Changing a nanobody against a HypC-family chaperone

The target is a HypC/HybG/HupF family hydrogenase formation chaperone from Cyanobacteriota.

Target sequence: MCLATPGLILTITGSPANAGPDAELWRQAEVDFGGVRQWVSLACLPEAEVGDRVLVHVGMALSVVLADDPAEEP

Starting nanobody, numbered sequentially along the chain: EVQLVESGGGLVQPGGSLRLSCAASGFTFGYVVMAWFRQAPGKEREGVSGIFINTGFTYYADSVKGRFTISSDNAKNTVYLQMNSLRPEDTAVYYCARLDFGASDYYSPPPEWYWGKGTLVTVSS

Folding the sequences together gives this model.
């Protein structure tokens, strides 16, 4: 599987009720790669949300892919 | 069954060093994160450092970066936390933690952290 294959975040877990400055390092997401699902770490994406498309490498979500505004393309 | 046993806590002067150990049993196949969390009295448990066992990739809370080093000896199923330049604010019970994750299906529950019993670290002048 290519490193650049995006997946869709379906579910996020692991957010503590009292979110200190490090709480986001410990979140996990269930990510759907077109029917193949994997739980991954969100340690590198503190602002990730359900519905975001993300690039994953070796169990870690690394970046959010924004593909919903082609009108801003020159 | 997952069991995590911490050791190495104690009393140390500011600026000193300690090395914590965590022996783990019950390895699984998938991605595994081993981590250290800590909890000071009256505060929420907070993450300190994590290591992806499968790759050796490490990460740290900003408050400990440059002072603490996490490492693993996978042959012994053991994770270490080397704590240098200790400060009074590092005083806490330190917990070893493990999270197993990877492939799932649409009926799989979210993975949950397994926790050790903790080892007390006191940094006092």

Every structure and every effect on binding here is a computational prediction, not a measurement.

1. With S108->P in the binder's CDR3, is binding tightened or loosened? Tightened, the prediction says. Serine has no lasting contact with the target, whereas proline rests against target R37 and W39 and hydrogen-bonds to W39 through its backbone. Binder D105 also gains a backbone hydrogen bond with target R37. The ring probably both adds contact surface and steadies the loop. This becomes the best design so far.

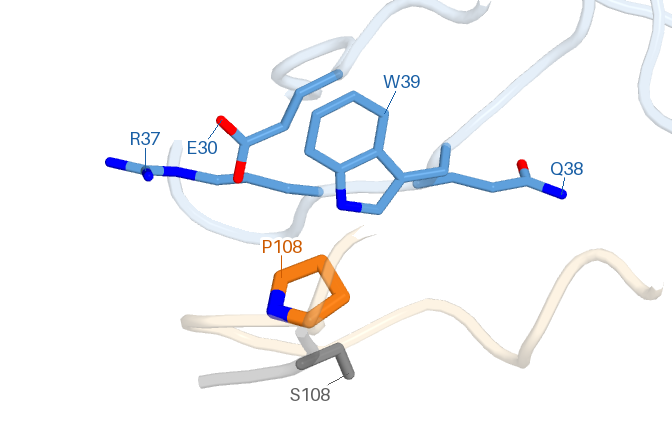
S108->P near target E30, R37, Q38 and W39, with the old binder laid onto the new pose, the old side chain gray, the new one orange and target residues blue. Throughout, dashed lines are the polar contacts of just the one model drawn; a bond that most other predictions lack is treated as absent in the text.

2. Weaker or stronger: the binder with D105->T in CDR3? Neither, as modelled. Aspartate and threonine make the same backbone-to-backbone hydrogen bond with target R37. That bond does not use the side chain, which may be why the charge is dispensable. D105 stays.

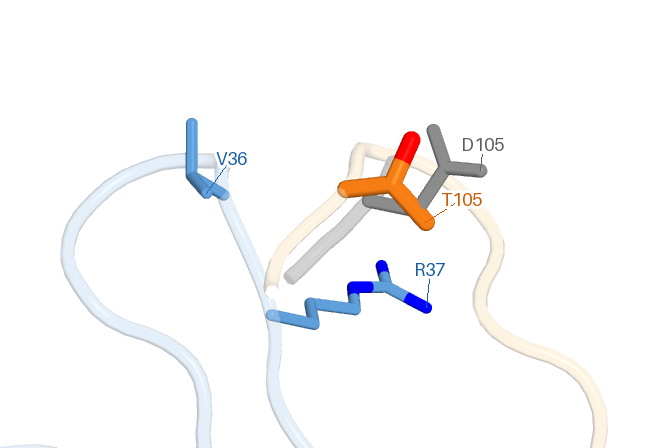
D105->T beside target V36 and R37.

3. Does the F101->R variant, in CDR3, improve binding? No, a large regression is predicted. Phenylalanine lies against target Q28, W39, V40 and S41; with arginine, the binder cannot be placed reliably. A flexible, charged side chain is probably a poor substitute for a flat ring on this partly nonpolar surface. F101 stays.

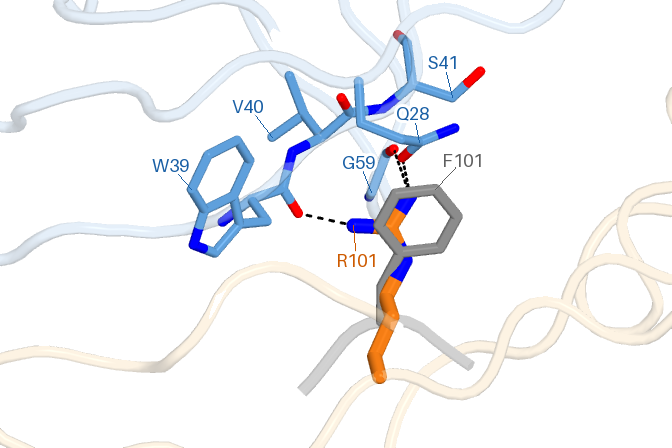
F101->R with target Q28, W39, V40, S41 and G59.

4. With Y59->E in CDR2, does the binder's hold tighten or loosen? It is predicted to loosen. Tyrosine touches target L25, W26 and A43, while glutamate keeps only L25, and its charge likely suits this hydrophobic patch badly. Contacts shift elsewhere too: binder F101 trades target Q28 and W39 for G59, and binder G102 gains hydrogen bonds to target Q38 and W39. The change is dropped.

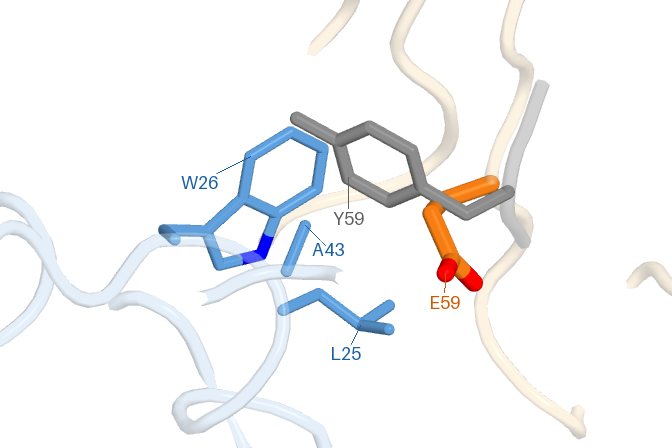
Y59->E beside target L25, W26 and A43.

5. Is the binder weaker or stronger with L99->Y in CDR3? Neither, by the prediction. Tyrosine leans on target Q28 as leucine does. Binder F37 picks up target S15 while binder F101 loses target Q28, so the larger ring seems to redistribute contacts without a net benefit. The change is not kept.

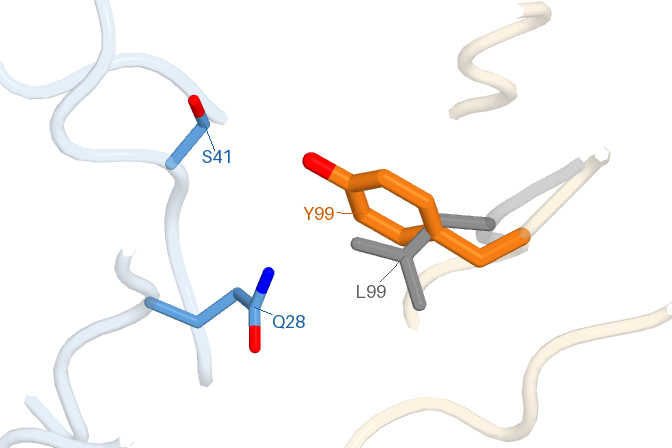
L99->Y near target Q28 and S41.

6. Is Y59->I in CDR2 an improvement? No, computed binding is neither better nor worse. Isoleucine covers target L25, W26 and A43 just as tyrosine does. This suggests that the patch needs nonpolar bulk, with no special demand for a ring or hydroxyl. Y59 stays.

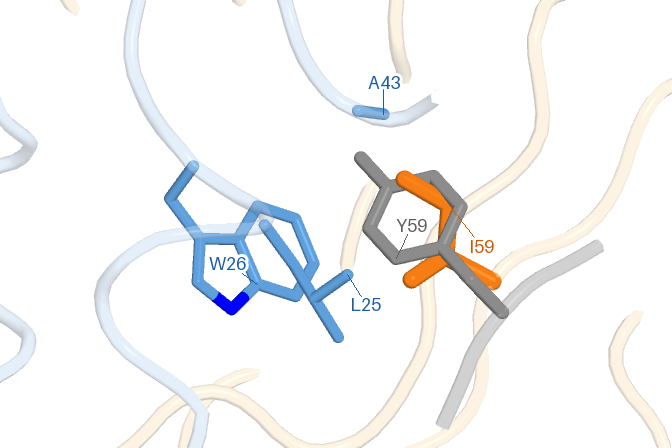
Y59->I with target L25, W26 and A43.

7. Does P111->M in CDR3 tighten or loosen binding? It loosens predicted binding greatly. Methionine still meets target Q28 and W39, as proline does, but binder D105 loses its backbone hydrogen bond with target R37, and binder Y106 leaves target G35 and V36. Proline's restricted backbone may therefore hold the earlier part of the loop in place. P111 stays.

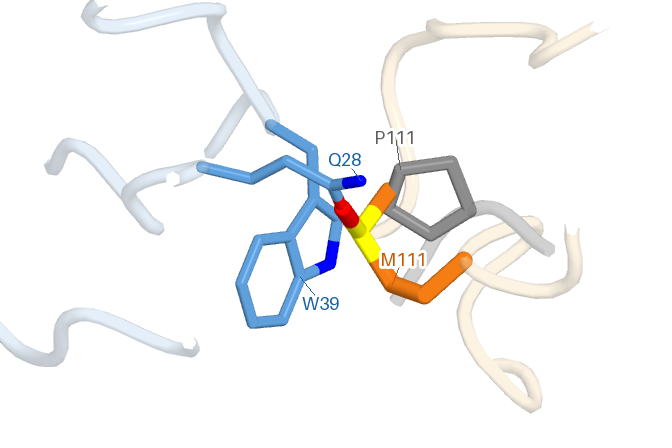
P111->M beside target Q28 and W39.

8. Weaker or stronger: the binder with Y31->V in CDR1? Neither is expected. Tyrosine reaches target V58 and G59, and the shorter valine reaches only G59. The contact between this position and target V58 apparently contributes little. Y31 stays.

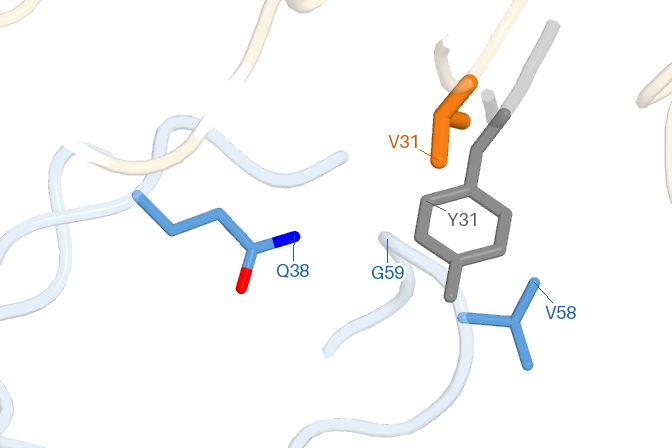
Y31->V near target Q38, V58 and G59.

9. Does S104->E in CDR3 make a better binder? No, modelled binding is about the same. Serine only grazes target V36, R37 and Q38, whereas the longer glutamate settles against V36 and Q38. The added contact brings no evident gain, perhaps because partly shielding a charge from water has a cost. S104 stays.

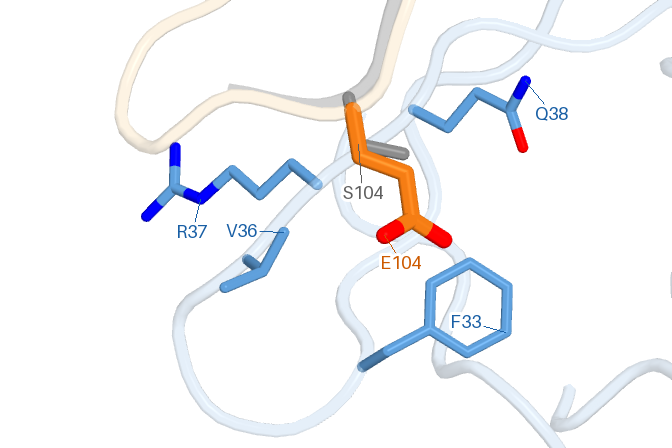
S104->E with target F33, V36, R37 and Q38.

10. With G50->S in CDR2, is binding tightened or loosened? Loosened sharply, according to the prediction. Glycine just brushes target W26, and serine leaves no trustworthy arrangement of the complex to inspect. There may be no room for a side chain beside the tryptophan, or the binder may need glycine's backbone freedom. G50 stays.

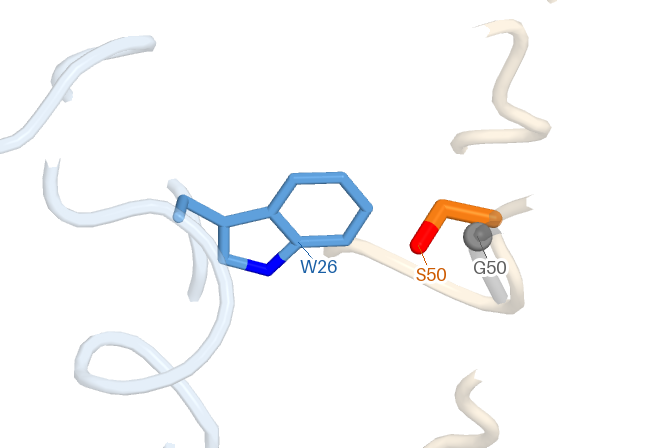
G50->S beside target W26.

11. Is the binder with P109->E in CDR3 weaker or stronger? Neither, as computed. Both residues hydrogen-bond to target W39 through the backbone. Around them, the backbone bond to target R37 passes from binder D105 to S104, binder G102 gains one with target W39, and binder F101 exchanges target Q28 and S41 for G59. The loop seems to find a comparable fit. P109 stays.

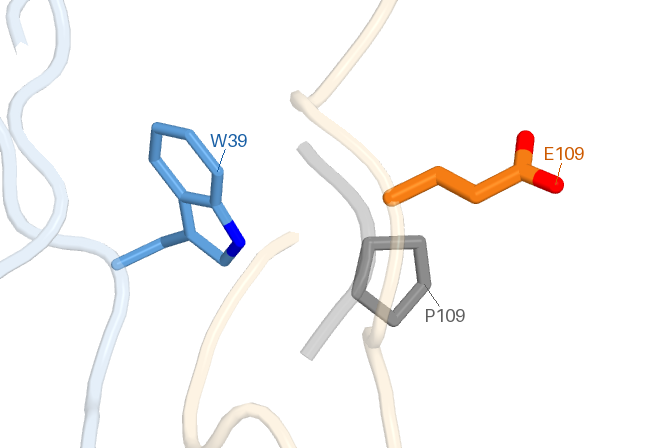
P109->E beside target W39.

12. Does the L99->I variant, in CDR3, improve binding? Yes, an improvement is predicted. Leucine touches target Q28, while isoleucine sits against target W26. Binder W113 now meets target Q28 and hydrogen-bonds to it, and in the framework F37 gains target A19 as R45 loses target A17. Branching nearer the backbone may let this nonpolar side chain fit against the tryptophan while leaving the glutamine to a hydrogen-bonding partner. The change joins P108 in the best design so far.

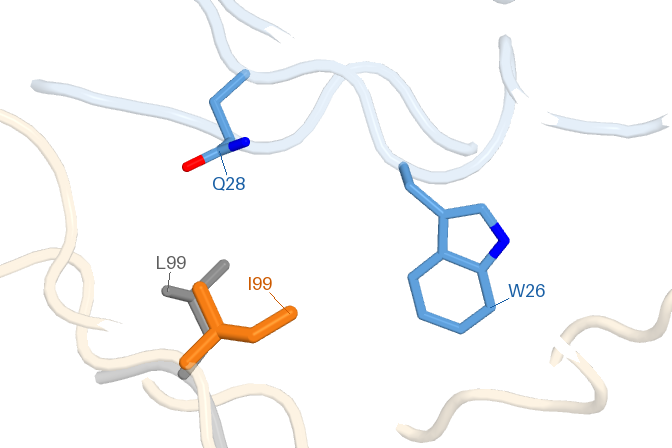
L99->I with target W26 and Q28.

13. Now that the binder carries I99, does Y59->E in CDR2 tighten or loosen binding? The prediction is a large loosening. Tyrosine lies against target L25, W26 and A43, but glutamate only skims L25 and A43 and again misses W26. New contacts from binder F37 and R45 to target S15 and A17, respectively, do not make up the loss. A charge on a hydrophobic patch remains the likely problem, and Y59 stays.

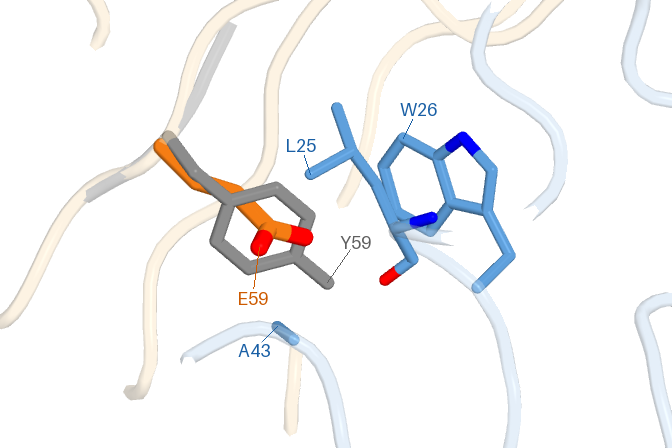
Y59->E in the I99 binder, near target L25, W26 and A43.

14. Weaker or stronger: the binder with Y31->F in CDR1? Neither, in the prediction. Phenylalanine keeps tyrosine's contacts with target V58 and G59. The hydroxyl appears unnecessary, which agrees with the tolerance for valine here. Y31 stays.

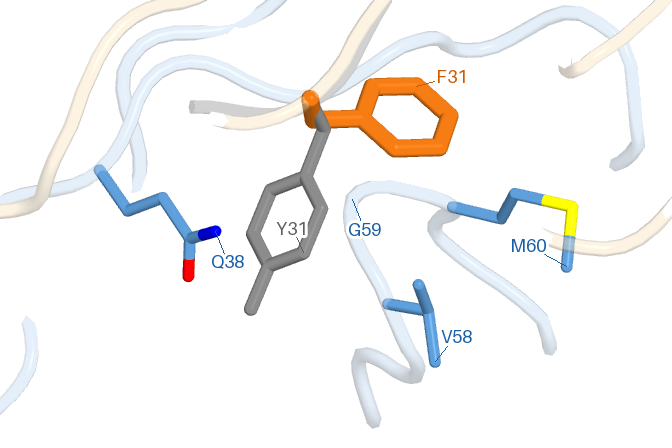
Y31->F near target Q38, V58, G59 and M60.

15. Is F57->I in CDR2 an improvement? No, predicted binding holds about level. Phenylalanine touches target C44 and M60, and isoleucine retains only M60. A nonpolar contact with that methionine may be enough at this position. F57 stays.

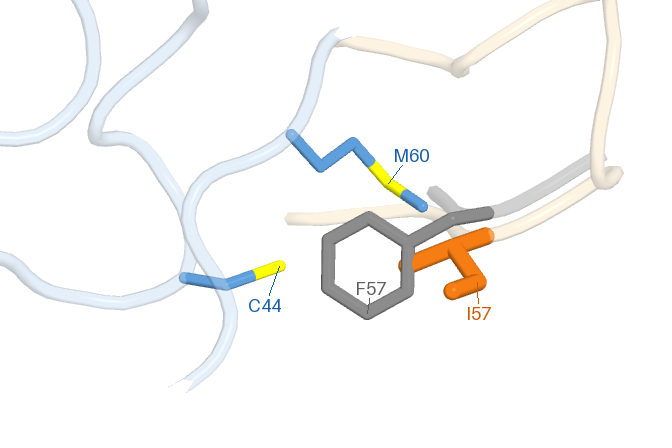
F57->I beside target C44 and M60.

16. With F57->M in CDR2, is binding tightened or loosened? Seemingly neither, as modelled. The flexible methionine reaches both target C44 and M60, as phenylalanine does. Together with isoleucine, it suggests that hydrophobic side chains of quite different shapes serve about equally here. F57 stays.

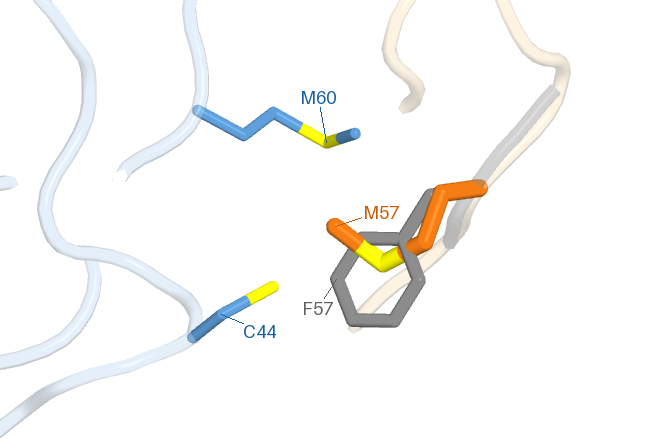
F57->M beside target C44 and M60.

The best design overall carries S108->P and L99->I, and is predicted to bind far better than the starting nanobody, with a confidently modelled interface.

Final sequence: EVQLVESGGGLVQPGGSLRLSCAASGFTFGYVVMAWFRQAPGKEREGVSGIFINTGFTYYADSVKGRFTISSDNAKNTVYLQMNSLRPEDTAVYYCARIDFGASDYYPPPPEWYWGKGTLVTVSS

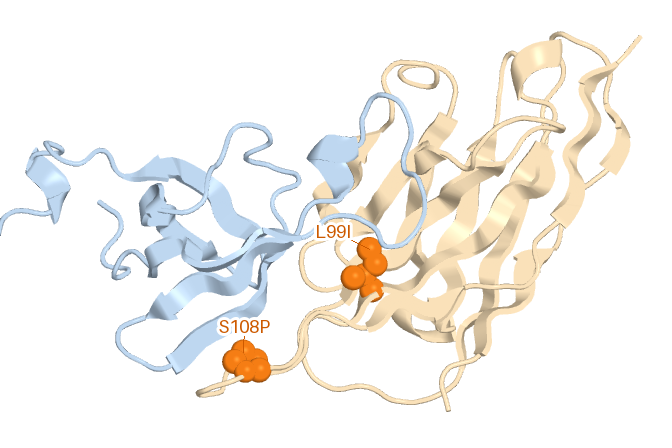
The whole final complex, with the target pale blue, the binder pale orange and the side chains from S108->P and L99->I as orange spheres.

What, then, does this target want from a binder? The predictions favor close, largely nonpolar packing around its two tryptophans. Target W26 is surrounded by binder A35, F37, Y59, I99 and W113. Position 59 does well with hydrophobic bulk, either tyrosine or isoleucine, and position 99 does better with isoleucine than with leucine. Target W39 is met by the ring of binder F101 and the prolines from 108 to 111. Proline is favored at 108 and 111, probably in part for shaping a loop whose backbone hydrogen-bonds to target R37 and W39.

The predictions allow more freedom at binder 31 and 57, where several hydrophobic side chains serve, and at 104, 105 and 109, where the polar replacements tried make little difference. They argue against glutamate at 59, arginine at 101, methionine in place of P111, and even a side chain as small as serine's in place of G50.